The binder covered a mixed surface on DNA polymerase III subunit chi from Chlamydiia, where helices and an adjoining loop presented aromatic rings and prolines among charged side chains. The structures and binding effects described here were all computed, and none was measured.

Target sequence: MQKPNIIFIPVFSNQQKLGSICHYIQHHFEVGDNVLVVAPNEQATRYIDELLWKFSPESFLPHIASNTPSSEKVVITSVAQNLNQALVLINLCAEVSPIAEHFNVVYELYDQTHPEKLAQSQRRQQIYTSKQFTIVHSAALK

Starting binder: GPKIRLLAPKPGFDIDDYDESNFEDVDIWSNQDPDKIADRIIKILKKYGEEKEIVAAKLYDKLRRRAPNMKEEDLEKIRERLIEYLK

Modelled complex:
């Protein structure tokens, strides 16, 4: 079974963090991919839901916040379950996703906005390294 | 209603700490060219099959909610463009 590519997105501010999340969701939607975004709780799910309606005036990015299966191409959820047959995972949780190996691409935040967030990011990277996943760090968005 | 600060919270903010009630409604659509708006929606709809009509209705409703000051003639132009595309 082929392991996913793990892409760590360096972020140095909260605005850059939010912009990067929206950018990669939009990018994969534009190229025809289904995207699953897993957030740590329902409050975070609702925040991303609202953010996607507001992050760009030119974006009409269809999505749904749901913890049950959906046919939407972009699903924001707080459960570690592939609800929309996505091959792209965006992990917003502190821990490595238990379903990460079932995706072709997994996006992780390399979160340098706070020492605790950086430590969490380094632990996720160590776990992927110990499991011999391919890891790439993307360029920082401006 | 009161203006809410930008989505640039304090350093160290986690996504789950943000109160969604602080999002402001900004009407950035009402002064845009309705043909360009229709073009963007149609570009999105091309990614859908049988469900195009449902998605179109969802996006049009979202537009109306986010652009309460849009002229009715511009909304009608957008609606006509979407209907023609979906025929």

In the starting model, a long binder loop ran past the target's Y47 and K54, while the binder's first and second helices lay against target F29, W53, F60 and P62. Each variant was made from, and compared with, the best design so far, called the template.

Binding after L7V/R40Q was predicted to be greatly reduced. The binder's loop residue L7 had only grazed target Y47, whereas R40, in the first helix, had rested against target E58. The variant had no reliable placement on the target. Losing a positive charge beside a glutamate was a plausible cause, though the two changes could not be separated.

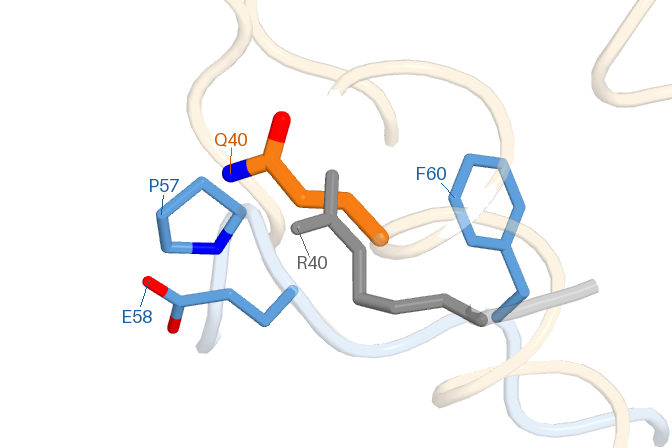
R40Q laid onto the template's pose near target P57, E58 and F60, with the old side chain gray, the new one orange and target residues blue. Only one of the repeated predictions is pictured each time, with dashes for its possible hydrogen bonds; some don't hold up in repeat predictions, and the text doesn't count them.

With W29K, the models left the template as by far the better binder. The binder's loop tryptophan had lain against target P57 and F60, and with lysine no dependable pose emerged. A broad ring suits proline and phenylalanine surfaces, and a flexible, charged chain probably could not stand in for it.

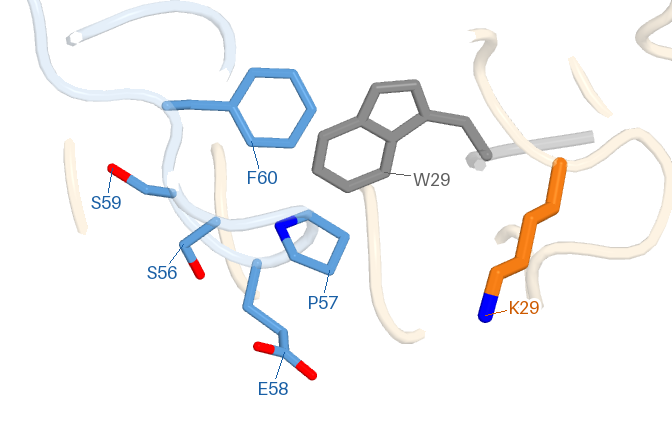
W29K laid onto the template's pose beside target P57 and F60.

L59Y was expected to weaken the complex. In the binder's second helix, L59 had nestled among target W53, F60 and P62. The tyrosine variant could not be placed with certainty, which suggested that a rigid, larger ring fitted this hydrophobic spot poorly.

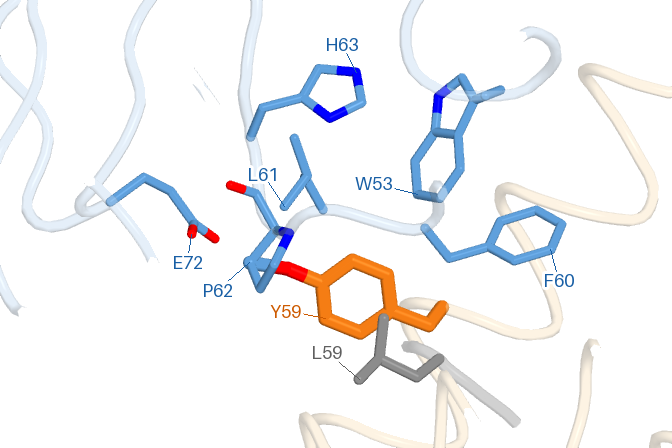
L59Y with target W53, F60 and P62.

The predicted outcome for R40E was a large loss against the template. The binder's arginine had leaned on target E58, and its replacement left no trustworthy pose. Acid beside acid would be unfavorable, and this single change supported the idea that losing R40 had also hurt the earlier glutamine variant.

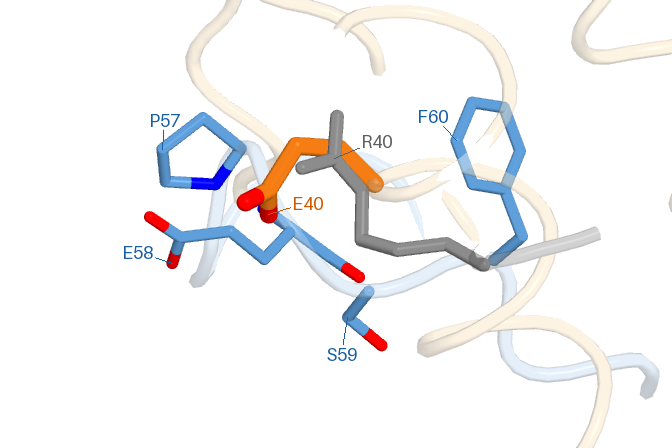
R40E laid onto the template's pose near target P57, E58 and F60.

Carrying W29D/Y48V, the binder was modelled to bind far worse. Binder W29 had covered target P57 and F60, and Y48, just past the first helix, had touched target F29, P62 and K73. No convincing arrangement remained. Both changes stripped out aromatic surface, although replacing W29 alone had already been costly.

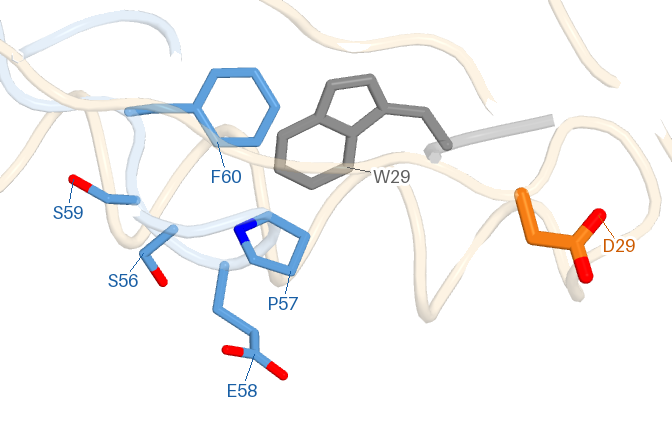
W29D laid onto the template's pose beside target P57 and F60.

Predicted binding after R66H was greatly improved. In the binder's second helix, arginine had contacted target W53, while histidine reached both W53 and K54. A compact, largely neutral ring probably sat more comfortably beside that lysine than a positive side chain did. Elsewhere, binder F23 met target L51, binder I28 met target S56, and binder R40 hydrogen-bonded to the backbone of target E58, while binder K10 lost its backbone bond to target N14. This variant became the template.

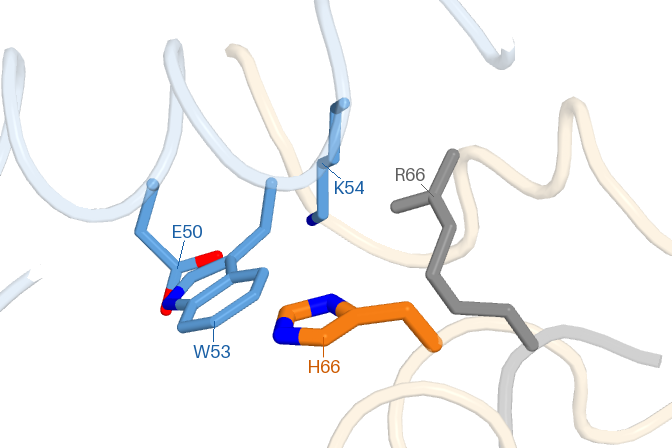
R66H with target E50, W53 and K54.

With I15T/V26E/K58S, the template was expected to remain the better binder. Binder I15, in the loop, had lain against target Y47 and L92, but threonine only brushed target Q43. Binder position 26 had no lasting contact either way. In the second helix, K58 had rested on target W53, hydrogen-bonded to the backbone of target H63 and formed a salt bridge with target E72; serine kept none of this. That was a likely cost, though the pose also shifted and no change was isolated.

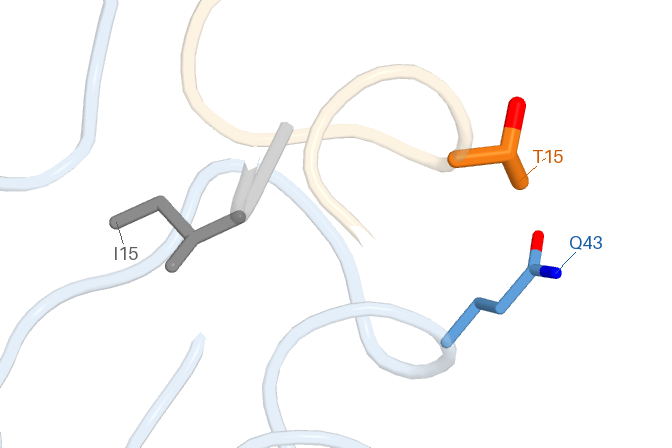
I15T near target Q43, with the old binder laid onto the new pose.

Y18D/W29D was expected to weaken the complex severely. The binder's loop residue Y18 had contacted target Q43 and Y47, and W29 target P57 and F60. With acids replacing both rings, the models found no settled pose. The result fitted the earlier W29 variants and so said little about Y18 itself.

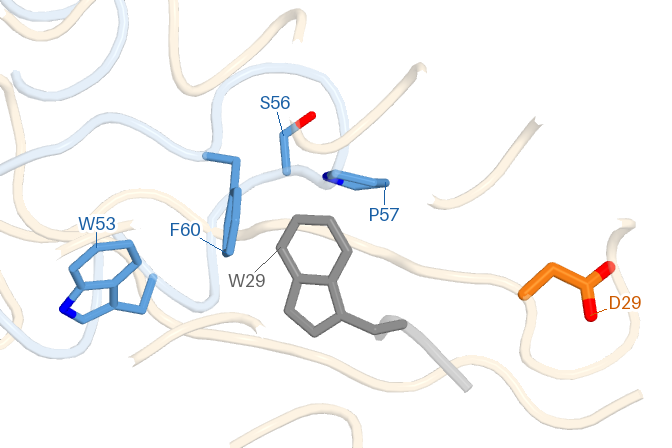
W29D laid onto the template's pose near target W53, P57 and F60.

For P9G/I28V/K58L, the computed outcome was a large loss. In the binder's loop, glycine gave up the contact P9 had made with target L18, and valine kept only P57 of the target K54, S56 and P57 that I28 had reached. Leucine at binder position 58 merely skimmed target E72, with no means of forming lysine's salt bridge or hydrogen bond. Each change thinned the interface, so all may have contributed.

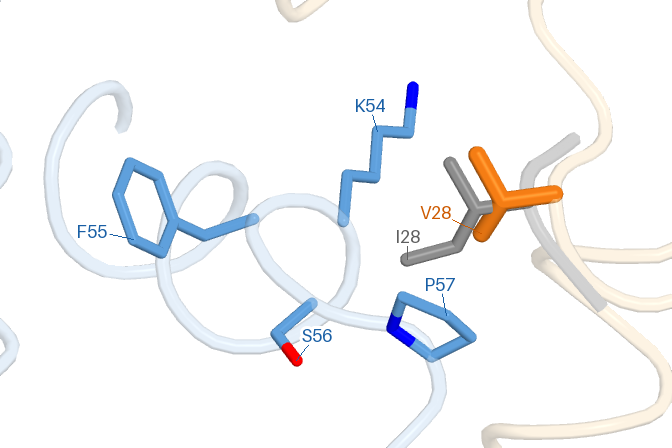
I28V with target K54, S56 and P57.

Carrying K62Q/R65H, the binder was predicted to bind better than the template. Both positions lay in its second helix. K62 had simply rested on target W53, whereas glutamine also hydrogen-bonded to it and reached target F60. Neither residue at binder position 65 held a target contact. A neutral amide against these rings seemed the likelier source of the gain, but it was not tested alone, and both changes were carried forward.

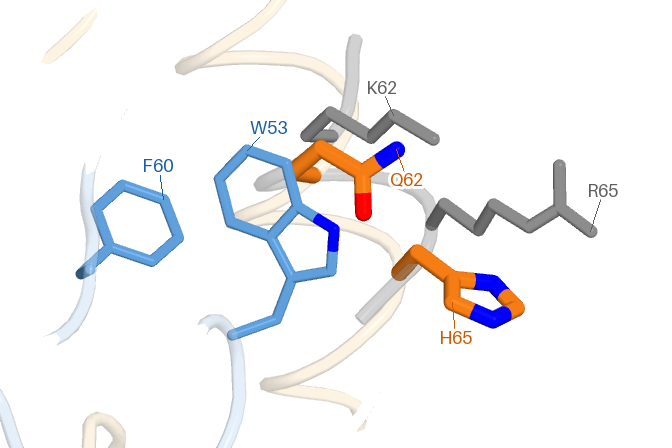
K62Q and R65H with target W53 and F60.

Binding after Y48W was computed to be sharply reduced. The binder's tryptophan touched the same target residues as tyrosine had: F29, P62 and K73. Around it, binder K47 came off target F29, binder V55 off target P62 and binder K58 off target W53, although the long loop gained contacts. The larger ring may have disturbed the seating of both helices.

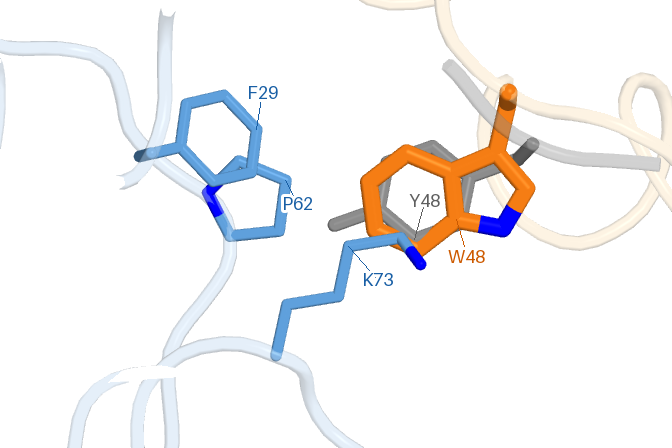
Y48W with target F29, P62 and K73.

Against E20W/K43A/V55A, the template was predicted to be much the better binder. Binder E20, in the loop, had made no persistent contact in this template, and tryptophan spread over target R46, Y47 and E50. The alanines removed a faint touch of first-helix K43 on target E30 and the contact of second-helix V55 with target P62. Binder Y48 also left target F29, and binder K58 left target W53 and H63. New contacts along the loop apparently did not offset those lost around the helices.

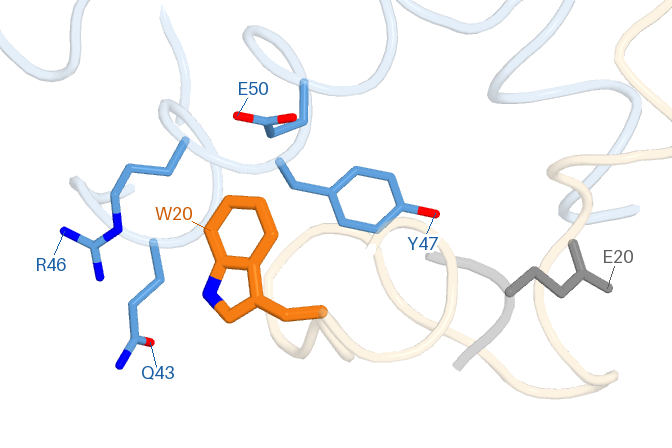
E20W near target R46, Y47 and E50, with the old binder laid onto the new pose.

F23N/R40P/L59F was expected to weaken the complex greatly. The binder's loop residue F23 had touched target L51, and L59 target W53, F60 and P62. Binder R40 by then had a salt bridge to target E30 as well as its contacts with target P57 and E58. No credible pose survived. A polar group facing leucine, a proline within a helix and another ring at position 59 were all plausible liabilities.

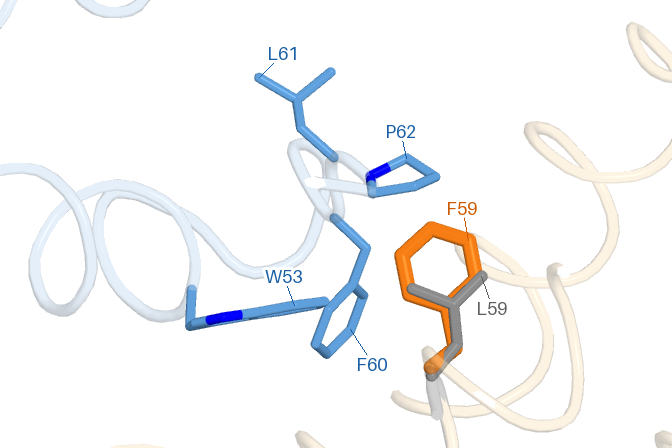
L59F with target W53, F60 and P62.

The predicted outcome for I4W/I15M/F23M, relative to the template, was a gain. All three lay in the binder's loop. Position 4 held no contact before or after, and M15 traded isoleucine's contacts with target A44 and I48 for a glancing one with target K117. Where F23 had met only target L51, methionine lay along Y47, E50, L51 and K54, perhaps because it could flex to follow the helix. The pose shifted, and binder D17 formed salt bridges with target K17 and K117, despite approaching the acidic target D111. No single change could be credited, and all three entered the template.

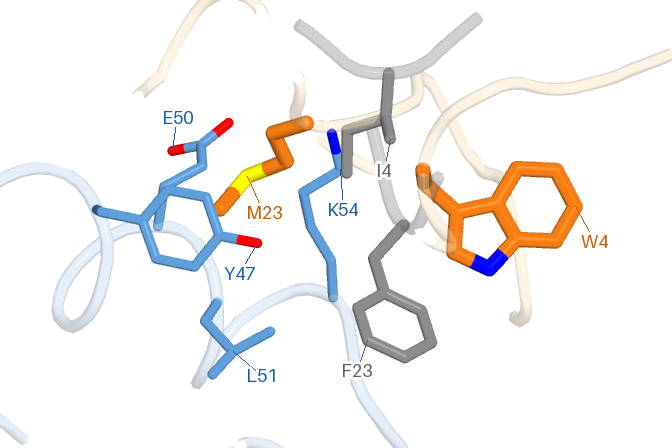
F23M and I4W, with target Y47, E50, L51 and K54 and the old binder laid onto the new pose.

Carrying D17I/L63V/H66D, the binder was expected to bind far worse. Its loop residue D17 had bridged target K17 and K117; in the second helix, L63 had just brushed target F60, and H66 had lain on target E50, W53 and K54. The variant's placement was unreliable. Isoleucine could not pair with lysines, and aspartate offered no ring to W53 while bringing a negative charge near E50, so either might have been responsible.

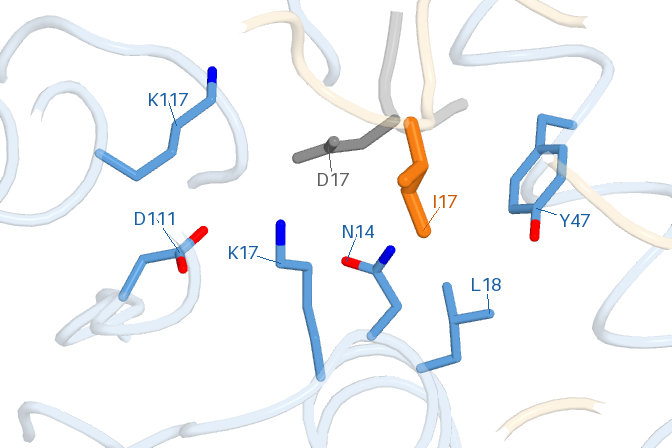
D17I with target K17, D111 and K117.

Modelled binding after M23Y/H66K was much reduced. At binder position 23, tyrosine kept target Y47 and K54 but lost E50 and L51. At binder position 66, lysine still touched target W53 and K54, but set like charges side by side, as the original arginine may have done. The pose shifted, breaking the hydrogen bonds of binder Y18, E24 and Q62 to target Q43, K54 and W53, respectively. Both changes could have contributed.

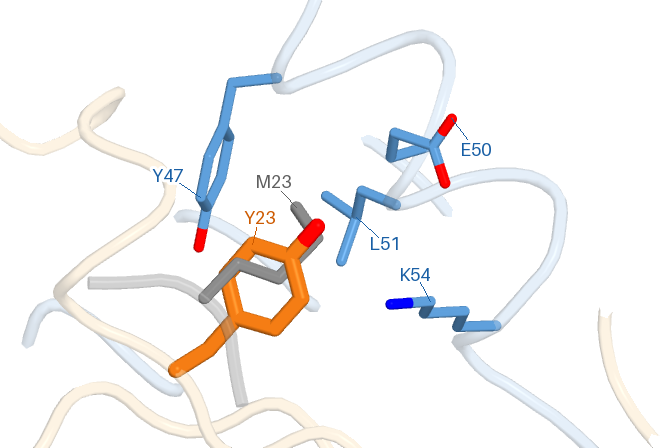
M23Y with target Y47, E50, L51 and K54.

With R5Q, the template was predicted to be roughly matched as a binder. The arginine, near the binder's N-terminus, had only grazed target Q15, and glutamine made no lasting contact. Binder Y18 lost its contacts with target P40 and Q43 without evident cost. The position appeared peripheral, and the change was not kept.

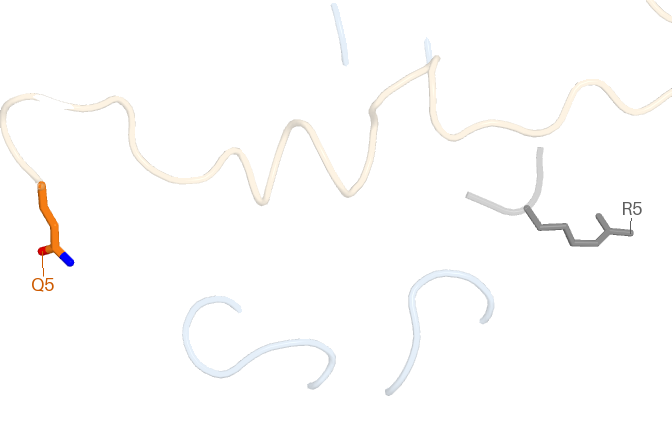
R5Q, with the old binder laid onto the new pose and no target residue close enough to draw.

V26A was expected to weaken the complex. Valine and alanine at this binder loop position both made only marginal contact with target K54, so the direct contacts did not explain the result. Binder Y18 withdrew from target P40, Q43 and A44, while binder K10 and F13 found new partners. Valine may have helped to shape the loop.

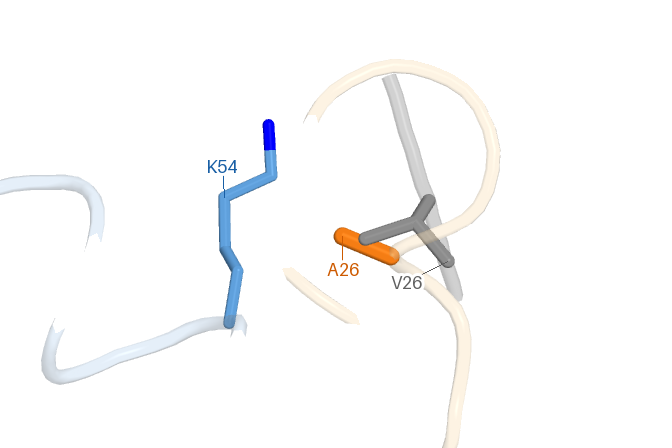
V26A with target K54.

The best design overall carried I4W/I15M/F23M/K62Q/R65H/R66H. It was predicted to bind far better than the starting design, with a confidently modelled interface.

Final binder: GPKWRLLAPKPGFDMDDYDESNMEDVDIWSNQDPDKIADRIIKILKKYGEEKEIVAAKLYDQLRHHAPNMKEEDLEKIRERLIEYLK

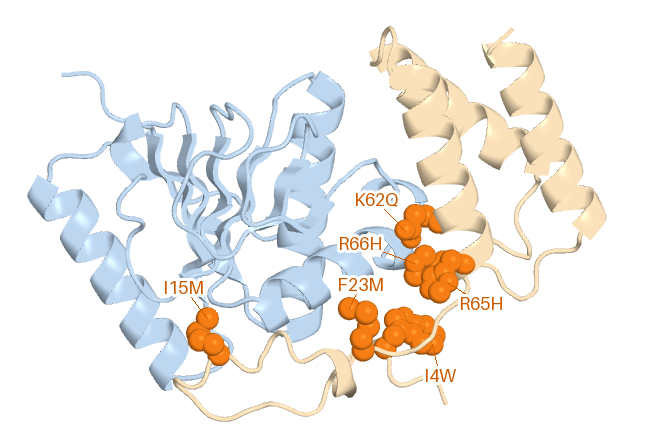
The whole final complex, with the target pale blue, the binder pale orange and the side chains that differ from the start as orange spheres.

On this target, the predictions favored close, well-sized coverage of the patch formed by F29, W53, P57, F60 and P62. On the binder, that meant tryptophan at 29, leucine rather than an aromatic at 59, and tyrosine at 48, where tryptophan fared much worse. Around target W53 and K54, they favored histidine at binder position 66 and probably glutamine at 62.

At the rim, the models favored complementary charges: binder R40 by target E58 and, on evidence from combined changes only, binder K58 by target E72 and binder D17 between target K17 and K117. In the binder's loop, a flexible methionine at 23 appeared to suit the target helix bearing Y47 and L51, and valine was preferred to alanine at 26. The predictions argued against a charge in place of binder W29, an acid at 40, a charged side chain at 66, and extra bulk at 48 or 59.